Mutations in a minibinder against an Endozoicomonas DUF2513 protein

The target was a DUF2513 domain-containing protein from Endozoicomonas.

Target sequence: MADIHIDDFYHDCTRILVRLHEVFPRLTSVYIDDIIGRFETDEYGIASHRHQACFDTLLWLAAEGYIRYQDRVRTEGLDQVVLTEKAFLRLSRFSPCEPEPSTPASIIRKRSTLLWSMKQALKSGSSDTICQVASRFFSSNYHHEPKEMSE

Starting binder sequence: SRREWELERLINRLRRMLYENMYDALDRGDKEEAAEIRKILNAIFEKGGRLSKEELRELREEFRGAFERMAERSREFRRLYDAIRRFLRR

Predicted complex (target, then binder):
């Protein structure tokens, strides 16, 4: 496990972005419990460290202009949170999907976004896949659309 | 719907205030109260951070004592608690 805290950062970013996009442009609360998927049981060591790391990720996303918020809720989360235009546009970037045969072209287009790739990565549970889509979110503008998709 | 939106707002406010009250209890050394509030937060978490109207009613009944103690201790929580009670009666 070469660099697990960077993997955690990518996982947390992906979960946060997908969650906020689901309700965009509505303001919502983001609590650490909702992102890292664990009940707080006064865990010692790793659980407390993991919680702080996720909260730092939230604050970093805000500082870098990917999200906005109005209030902190102690160290448990942020309130009145929404994606910025910067983050929303990056989630809309082209990302090829692998459709089943017969999938309508309109559905393929709707699924050919980085957001969709993030949702599928989270469903898969593959750390490598999640890290790949998250890193693409942070890359400079990147897209690929095959020329032969026209009919 | 408008009622689903109102419920969502109440639950978001409730979660925020539960966290605030839990930390307030810890600050005053009331570990038992903090643990009770944590149980409420866990119950909401187990439902995905969302509750139906009936689930909110059940939560209030199960933890009535804690809700009433928080409302006695905090004017802000009292206002939220009253708003929840009004919502549940409709």
């Amino acid at each position: 496990m070469a660099d697990i805290h960077i993997d955690d950062f990518y996982h947390d970013c992906t979960r946060i972005l997908v969650r906020l996009h689901e309700v965009f442009p509505r303001l919502t609360s983001v609590y650490i419990d909702d992102i890292i998927g664990r009940f707080e049981t006064d865990e010692y060591g790793i659980a407390s460290h993991r919680h702080q790391a996720c909260f730092d990720t939230l604050l970093w996303l805000a500082a870098e202009g990917y999200i906005r918020y109005q209030d902190r809720v102690r160290t448990e989360g942020l309130d009145q949170v929404v994606l910025t235009e910067k983050a929303f546009l990056r989630l809309s970037r082209f990302s090829p999907c692998e459709p089943e045969p017969s999938t309508p072209a309109s559905i393929i287009r709707k699924r050919s976004t980085l957001l969709w790739s993030m949702k599928q990565a989270l469903k898969s549970g593959s750390s490598d896949t999640i890290c790949q889509v998250a890193s693409r979110f942070f890359s400079s503008n990147y897209h690929h659309e095959p020329k032969e998709m026209s009919e | 719907s408008r009622r689903e939106w109102e419920l969502e707002r109440l639950i978001n406010r409730l979660r925020r205030m539960l966290y605030e009250n839990m930390y307030d209890a810890l600050d005053r050394g009331d570990k038992e109260e903090a643990a009770e509030i944590r149980k409420i937060l866990n119950a909401i978490f187990e439902k995905g951070g969302r509750l139906s109207k009936e689930e909110l009613r059940e939560l209030r009944e199960e933890f009535r004592g804690a809700f009433e103690r928080m409302a006695e201790r905090s004017r802000e929580f009292r206002r939220l608690y009253d708003a929840i009670r009004r919502f549940l009666r409709r």

All structures and binding changes here were computed, not measured in the lab.

1. With R38F applied, predicted binding to the target was greatly reduced. In the starting design, R38 on the binder's second helix formed a salt bridge with target D33. The mutant could not be placed reliably on the target, so its contacts were unknown. Phenylalanine cannot pair with a carboxylate, and losing that pairing was the likely cause. The starting design was retained.

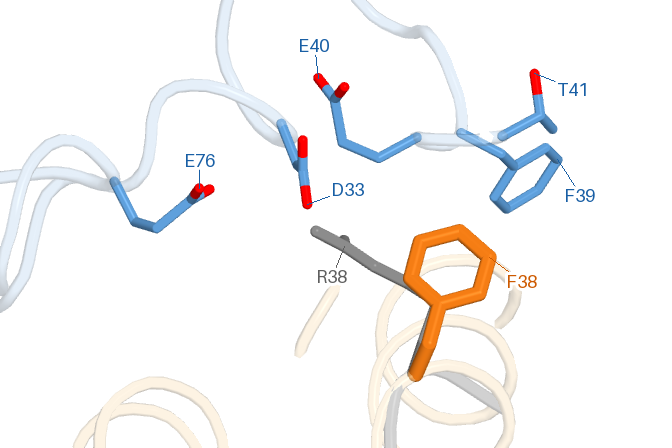
R38F laid onto the starting pose near target D33, F39 and E76, with the old side chain gray, the new one orange and target residues blue. Each close-up shows one of several predicted models, with close polar atoms joined by dashes; the text goes by what most predictions agree on, which may be fewer bonds.

2. Computationally, the binder carrying G48E bound comparably to the starting design. G48, in a binder loop, had no lasting contact with the target, and the glutamate only grazed target R19. The charges were complementary, but so marginal an encounter apparently added little. The mutation was not kept.

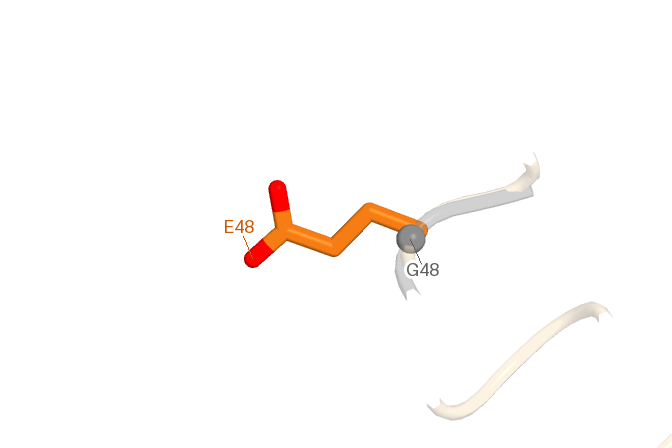
G48E in close-up, with no target residue near enough to be drawn.

3. The E20Y mutation reduced predicted affinity for the target. E20, on the binder's first helix, had formed a salt bridge with target R74. Tyrosine instead lay against target V73 and hydrogen-bonded to the backbone of target R72, while binder D24 also lost its bridge to R74. The new contacts seemingly did not repay the lost charge pairing, and E20 stayed.

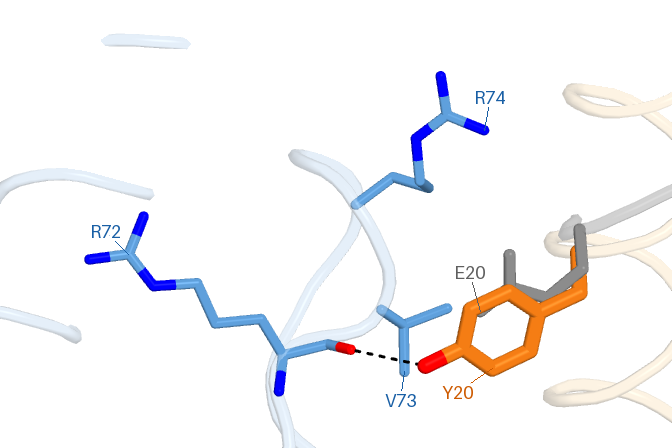
E20Y with target R72, V73 and R74.

4. The R15Q candidate's modelled affinity was higher than that of the starting design. On the first helix, arginine had rested against target Y31 and formed a salt bridge with target D34. Glutamine kept the Y31 contact and hydrogen-bonded to D34. Nearby, binder E8 and N12 gained hydrogen bonds to target T28, and N12 settled against target S29, so the smaller side chain may have let this stretch of helix sit more snugly. R15Q was carried forward.

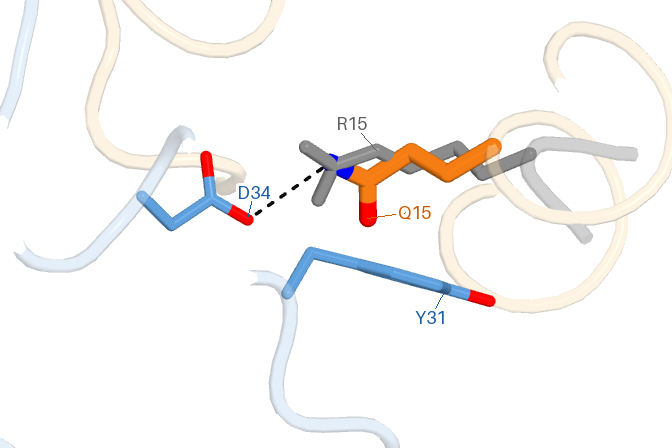
R15Q with target Y31 and D34.

5. With F45Y in place, the binder was predicted to bind about as well as the best design so far. F45, on the second helix, lay against target D33, D34, G37 and R38, and tyrosine kept these contacts except for D34. Either aromatic ring appeared to serve, and the added hydroxyl made no new hydrogen bond to the target. F45 was retained.

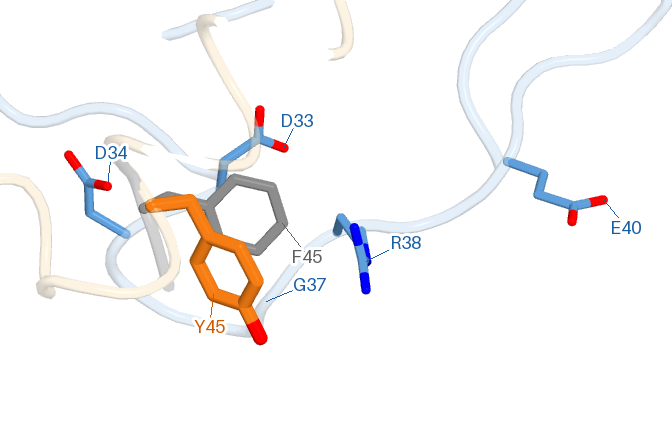
F45Y with target D33, D34, G37 and R38.

6. With Q15K applied, computed binding to the target was enhanced. Lysine kept the contact with target Y31 and replaced glutamine's hydrogen bond to target D34 with a salt bridge, despite lying near the positive charge of target R19. Binder N12 gained a hydrogen bond to target S29 and lost a backbone one with Y31, and binder F45 lost contact with target G37 and R38. Charge alone could not explain the gain, since arginine had fared worse than glutamine; the slimmer lysine perhaps supplied the charge with a better fit. This became the best design so far.

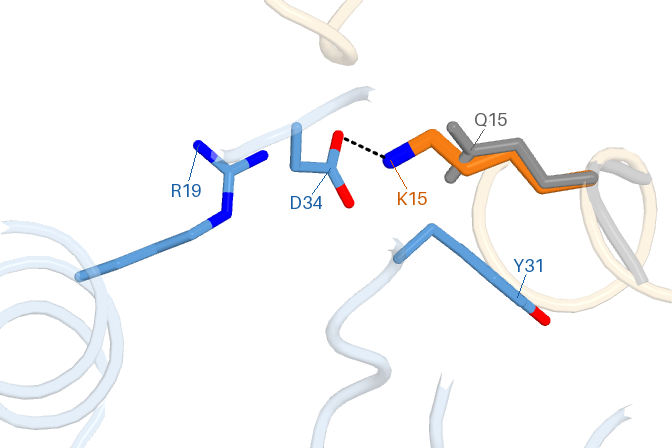
Q15K with target R19, Y31 and D34.

7. Computationally, the binder carrying F45R bound far less favorably than the best design so far. The phenylalanine had been lying against target Y31, D33 and D34. Arginine touched target D33, G37 and R38 instead, and binder N12 no longer rested on target S29. Since tyrosine had been tolerated, the site probably preferred an aromatic ring to a flexible, charged chain, even with acidic residues nearby. The mutation was dropped.

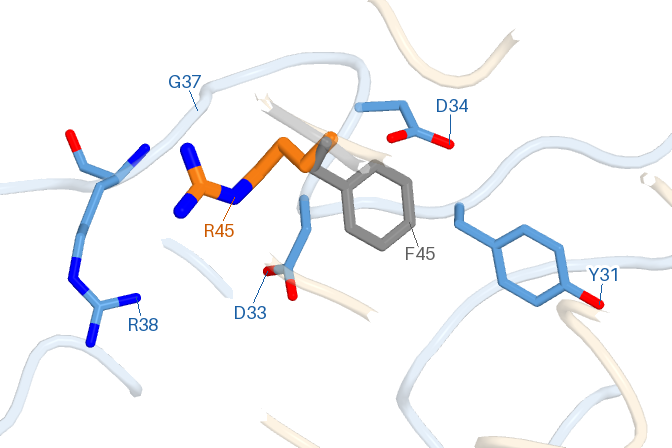
F45R with target Y31, D33, D34, G37 and R38.

8. The Y19R candidate's predicted affinity was much lower than that of the best design so far. Y19, on the binder's first helix, had fitted against target Y31 and E76 and hydrogen-bonded to target D33. No dependable bound arrangement emerged with arginine. Although a positive charge might seem suited to those acidic neighbours, it presumably could not replace the ring's shape and the hydroxyl's placement. Y19 was kept.

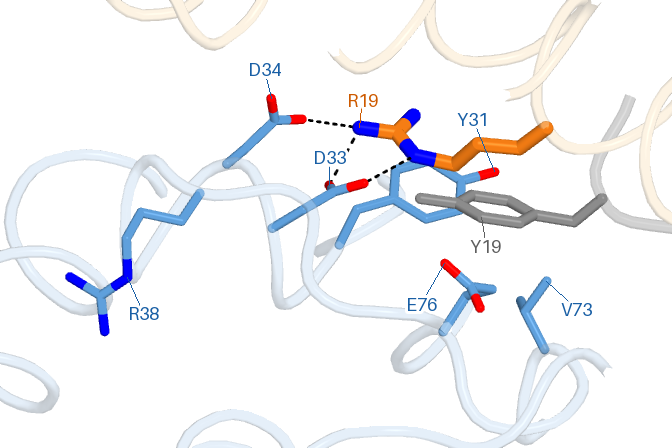
Y19R with target Y31, D33, D34, V73 and E76.

9. With W5I in place, the binder was expected to bind the target better. Tryptophan, near the start of the first helix, had leaned on target R26, and isoleucine did the same. A compact hydrophobic side chain can suit the aliphatic stem of an arginine, but the unchanged contacts did not explain the gain. W5I was carried forward alongside K15.

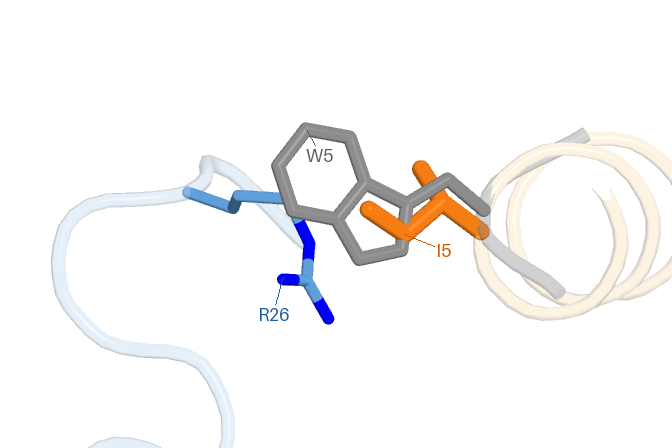
W5I with target R26.

10. With K15Q applied, predicted binding was reduced relative to the best design so far. Glutamine still touched target Y31, but the salt bridge to target D34 reverted to a hydrogen bond. Binder E46 lost a salt bridge with target R38, and binder N12 traded its hydrogen bond to target S29 for a backbone one with Y31. Added contacts from binder E8 to target T28 and binder Y19 to target V73 evidently did not compensate. The preference for lysine thus held with I5 present, and K15 stayed.

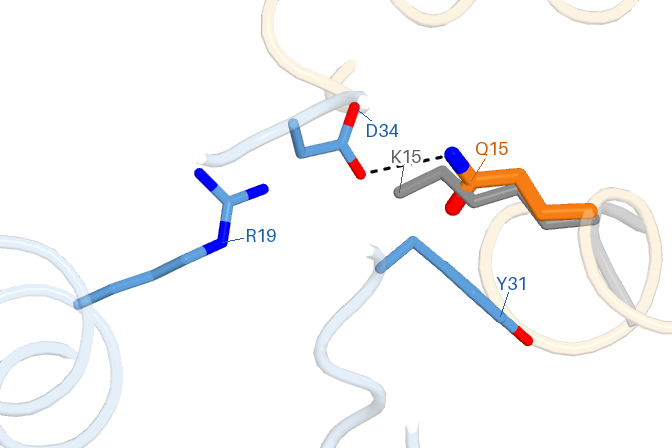
K15Q with target R19, Y31 and D34.

11. Computationally, the binder carrying R16K bound comparably to the best design so far. At this first-helix position, both side chains formed salt bridges with target D71 and D79 and lay against target V73. Binder Y19 also gained a contact with V73. Either positive residue seemed to satisfy the acidic pair, and the mutation was not adopted.

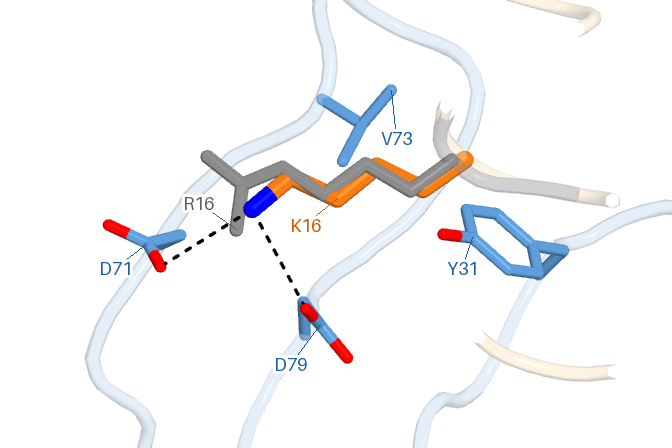
R16K with target Y31, D71, V73 and D79.

12. The I11V mutation was essentially neutral for predicted affinity. Although on the first helix, neither isoleucine nor valine made a persistent contact with the target, so trimming one carbon presumably left the interface undisturbed. I11 was retained.

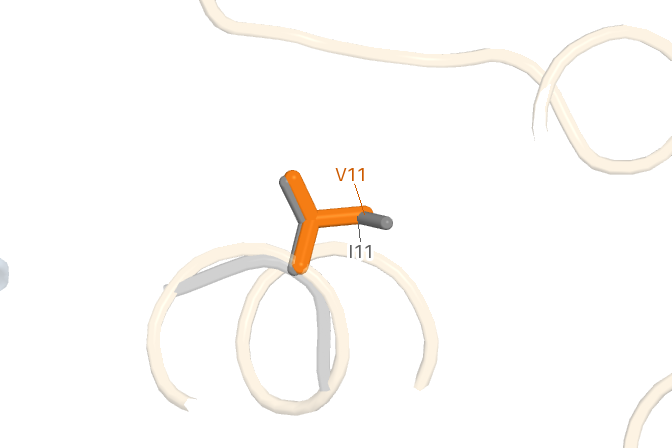
I11V in close-up, with no target residue near enough to be drawn.

13. The E20W candidate's modelled affinity was lower than that of the best design so far. Tryptophan lay against target V73 and R74 in place of glutamate's salt bridge to R74, and binder Y19 picked up a contact with V73. As with tyrosine earlier, aromatic surface appeared a poor exchange for a negative charge facing this arginine. E20 was kept.

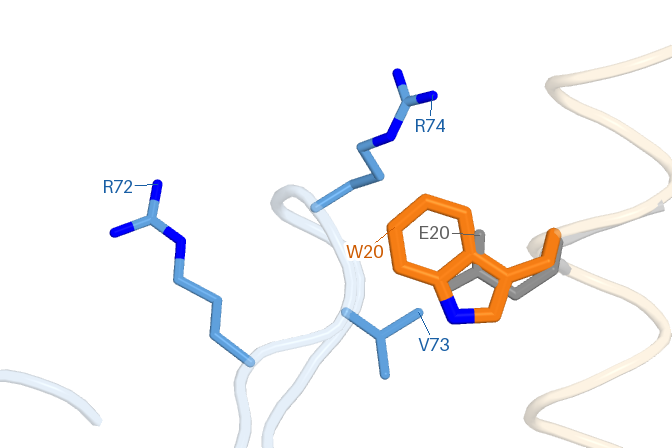
E20W with target R72, V73 and R74.

14. With Y23A in place, the binder was predicted to bind the target worse. Y23, on the first helix, had rested against target R74 and E76 and hydrogen-bonded to E76. Alanine touched only R74. Elsewhere, binder E8 gained a hydrogen bond to target T28 and binder N12 lost one to target S29. The methyl group's inability to reach E76 was a plausible cause, and the mutation was set aside.

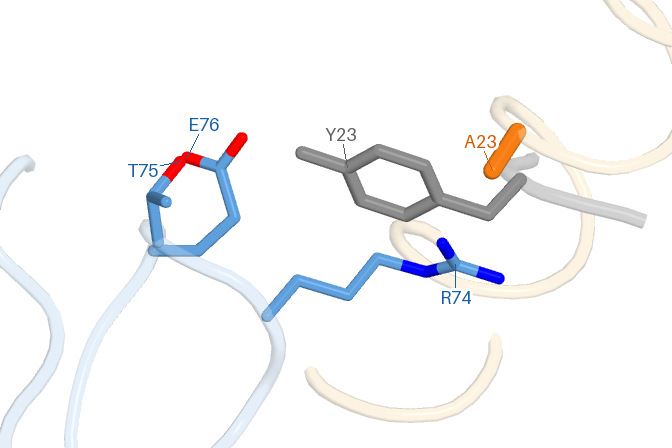
Y23A with target R74, T75 and E76.

15. With R50Q applied, computed binding was roughly maintained. R50, in a binder loop, had formed a salt bridge with target E22 while sitting near the like-charged target R19. Glutamine made no lasting contact. Removing an attraction and a repulsion together may have cancelled out, or the position may simply have mattered little. R50 stayed.

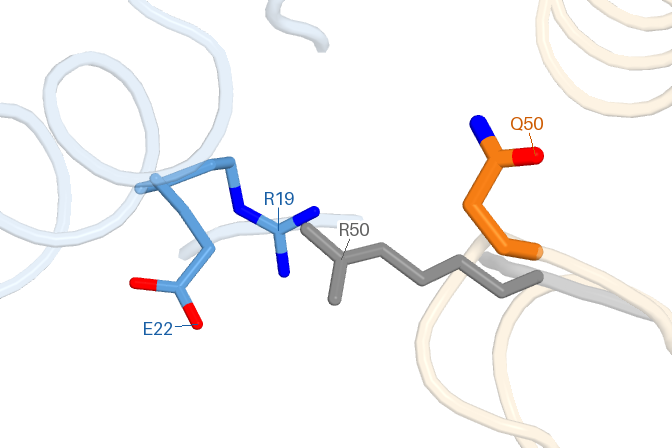
R50Q with target R19 and E22.

16. Computationally, the binder carrying N12D bound less favorably than the best design so far. N12, on the first helix, had hydrogen-bonded to target T28 and S29 and rested against S29. Aspartate kept the S29 contacts but lost the T28 bond, possibly because a carboxylate lacks the amide's hydrogen-bond donor. The salt bridge from binder E46 to target R38 also disappeared. N12 was retained.

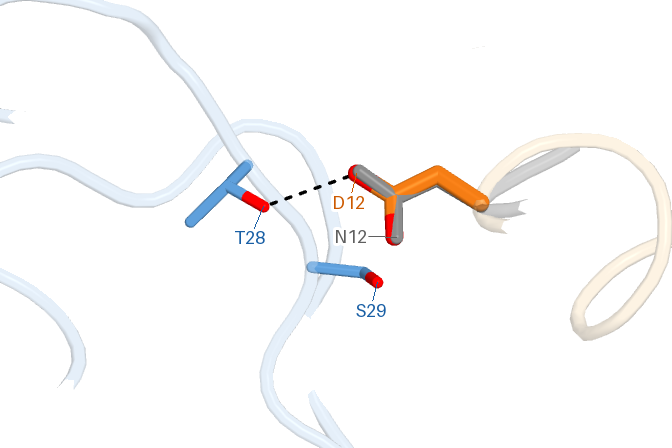
N12D with target T28 and S29.

17. The K15N mutation sharply reduced predicted affinity. Lysine had lain along target Y31 and paired with target D34, whereas the asparagine candidate could not be positioned on the target with any certainty. Arginine, glutamine and lysine had all reached both residues, which suggested that asparagine was too short to do so. The mutation was discarded.

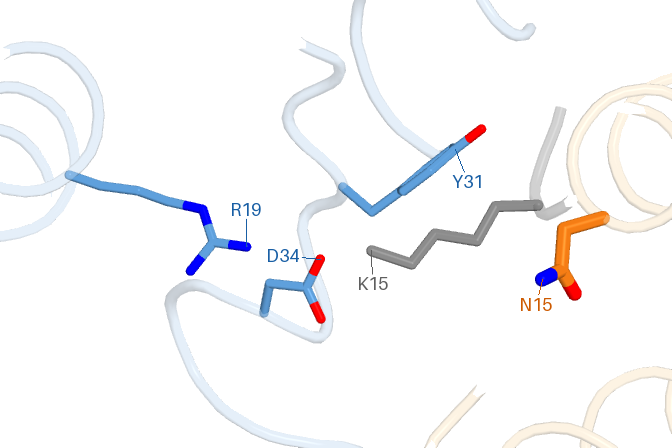
K15N with target R19, Y31 and D34.

The best design overall was candidate 9, which differed from the start by W5I/R15K, with position 15 reached by way of glutamine. It was predicted to bind far better than the starting design, and its interface was modelled with confidence.

Final binder sequence: SRREIELERLINRLKRMLYENMYDALDRGDKEEAAEIRKILNAIFEKGGRLSKEELRELREEFRGAFERMAERSREFRRLYDAIRRFLRR

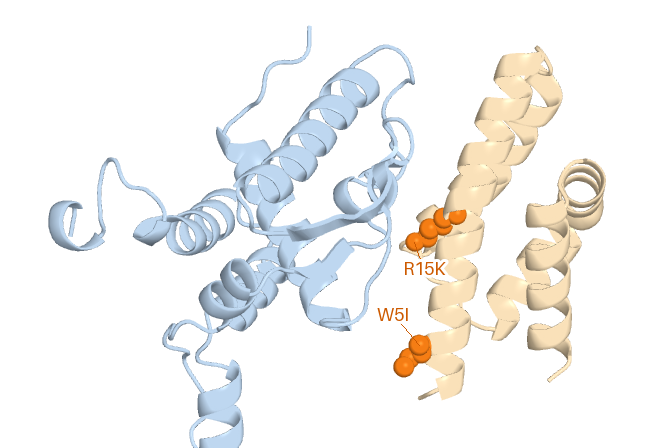
The whole final complex, with the target pale blue, the binder pale orange and the side chains changed by W5I/R15K as orange spheres.

The predictions favored a binder that matched the target's charges site by site and set aromatic rings among them. On the first helix, position 15 did best as lysine, spanning target Y31 and D34, ahead of glutamine and arginine, while asparagine fared very poorly. Position 16 accepted arginine or lysine opposite target D71 and D79, and position 20 favored glutamate opposite target R74. Binder Y19 and Y23 combined ring contacts with hydrogen bonds around target Y31, D33, R74 and E76. Nearer the start of the helix, isoleucine was preferred to tryptophan at position 5 against target R26, and asparagine to aspartate at position 12 beside target T28 and S29. On the second helix, the predictions favored arginine at position 38, paired with target D33, and phenylalanine or tyrosine at position 45.

The changes to avoid, by the same predictions, were replacing the salt bridges at binder positions 20 and 38 with aromatic rings, replacing the rings at 19 and 45 with arginine, and cutting back to short side chains at 15 and 23. The mutations tried at position 11 and at loop positions 48 and 50 made little difference to expected binding.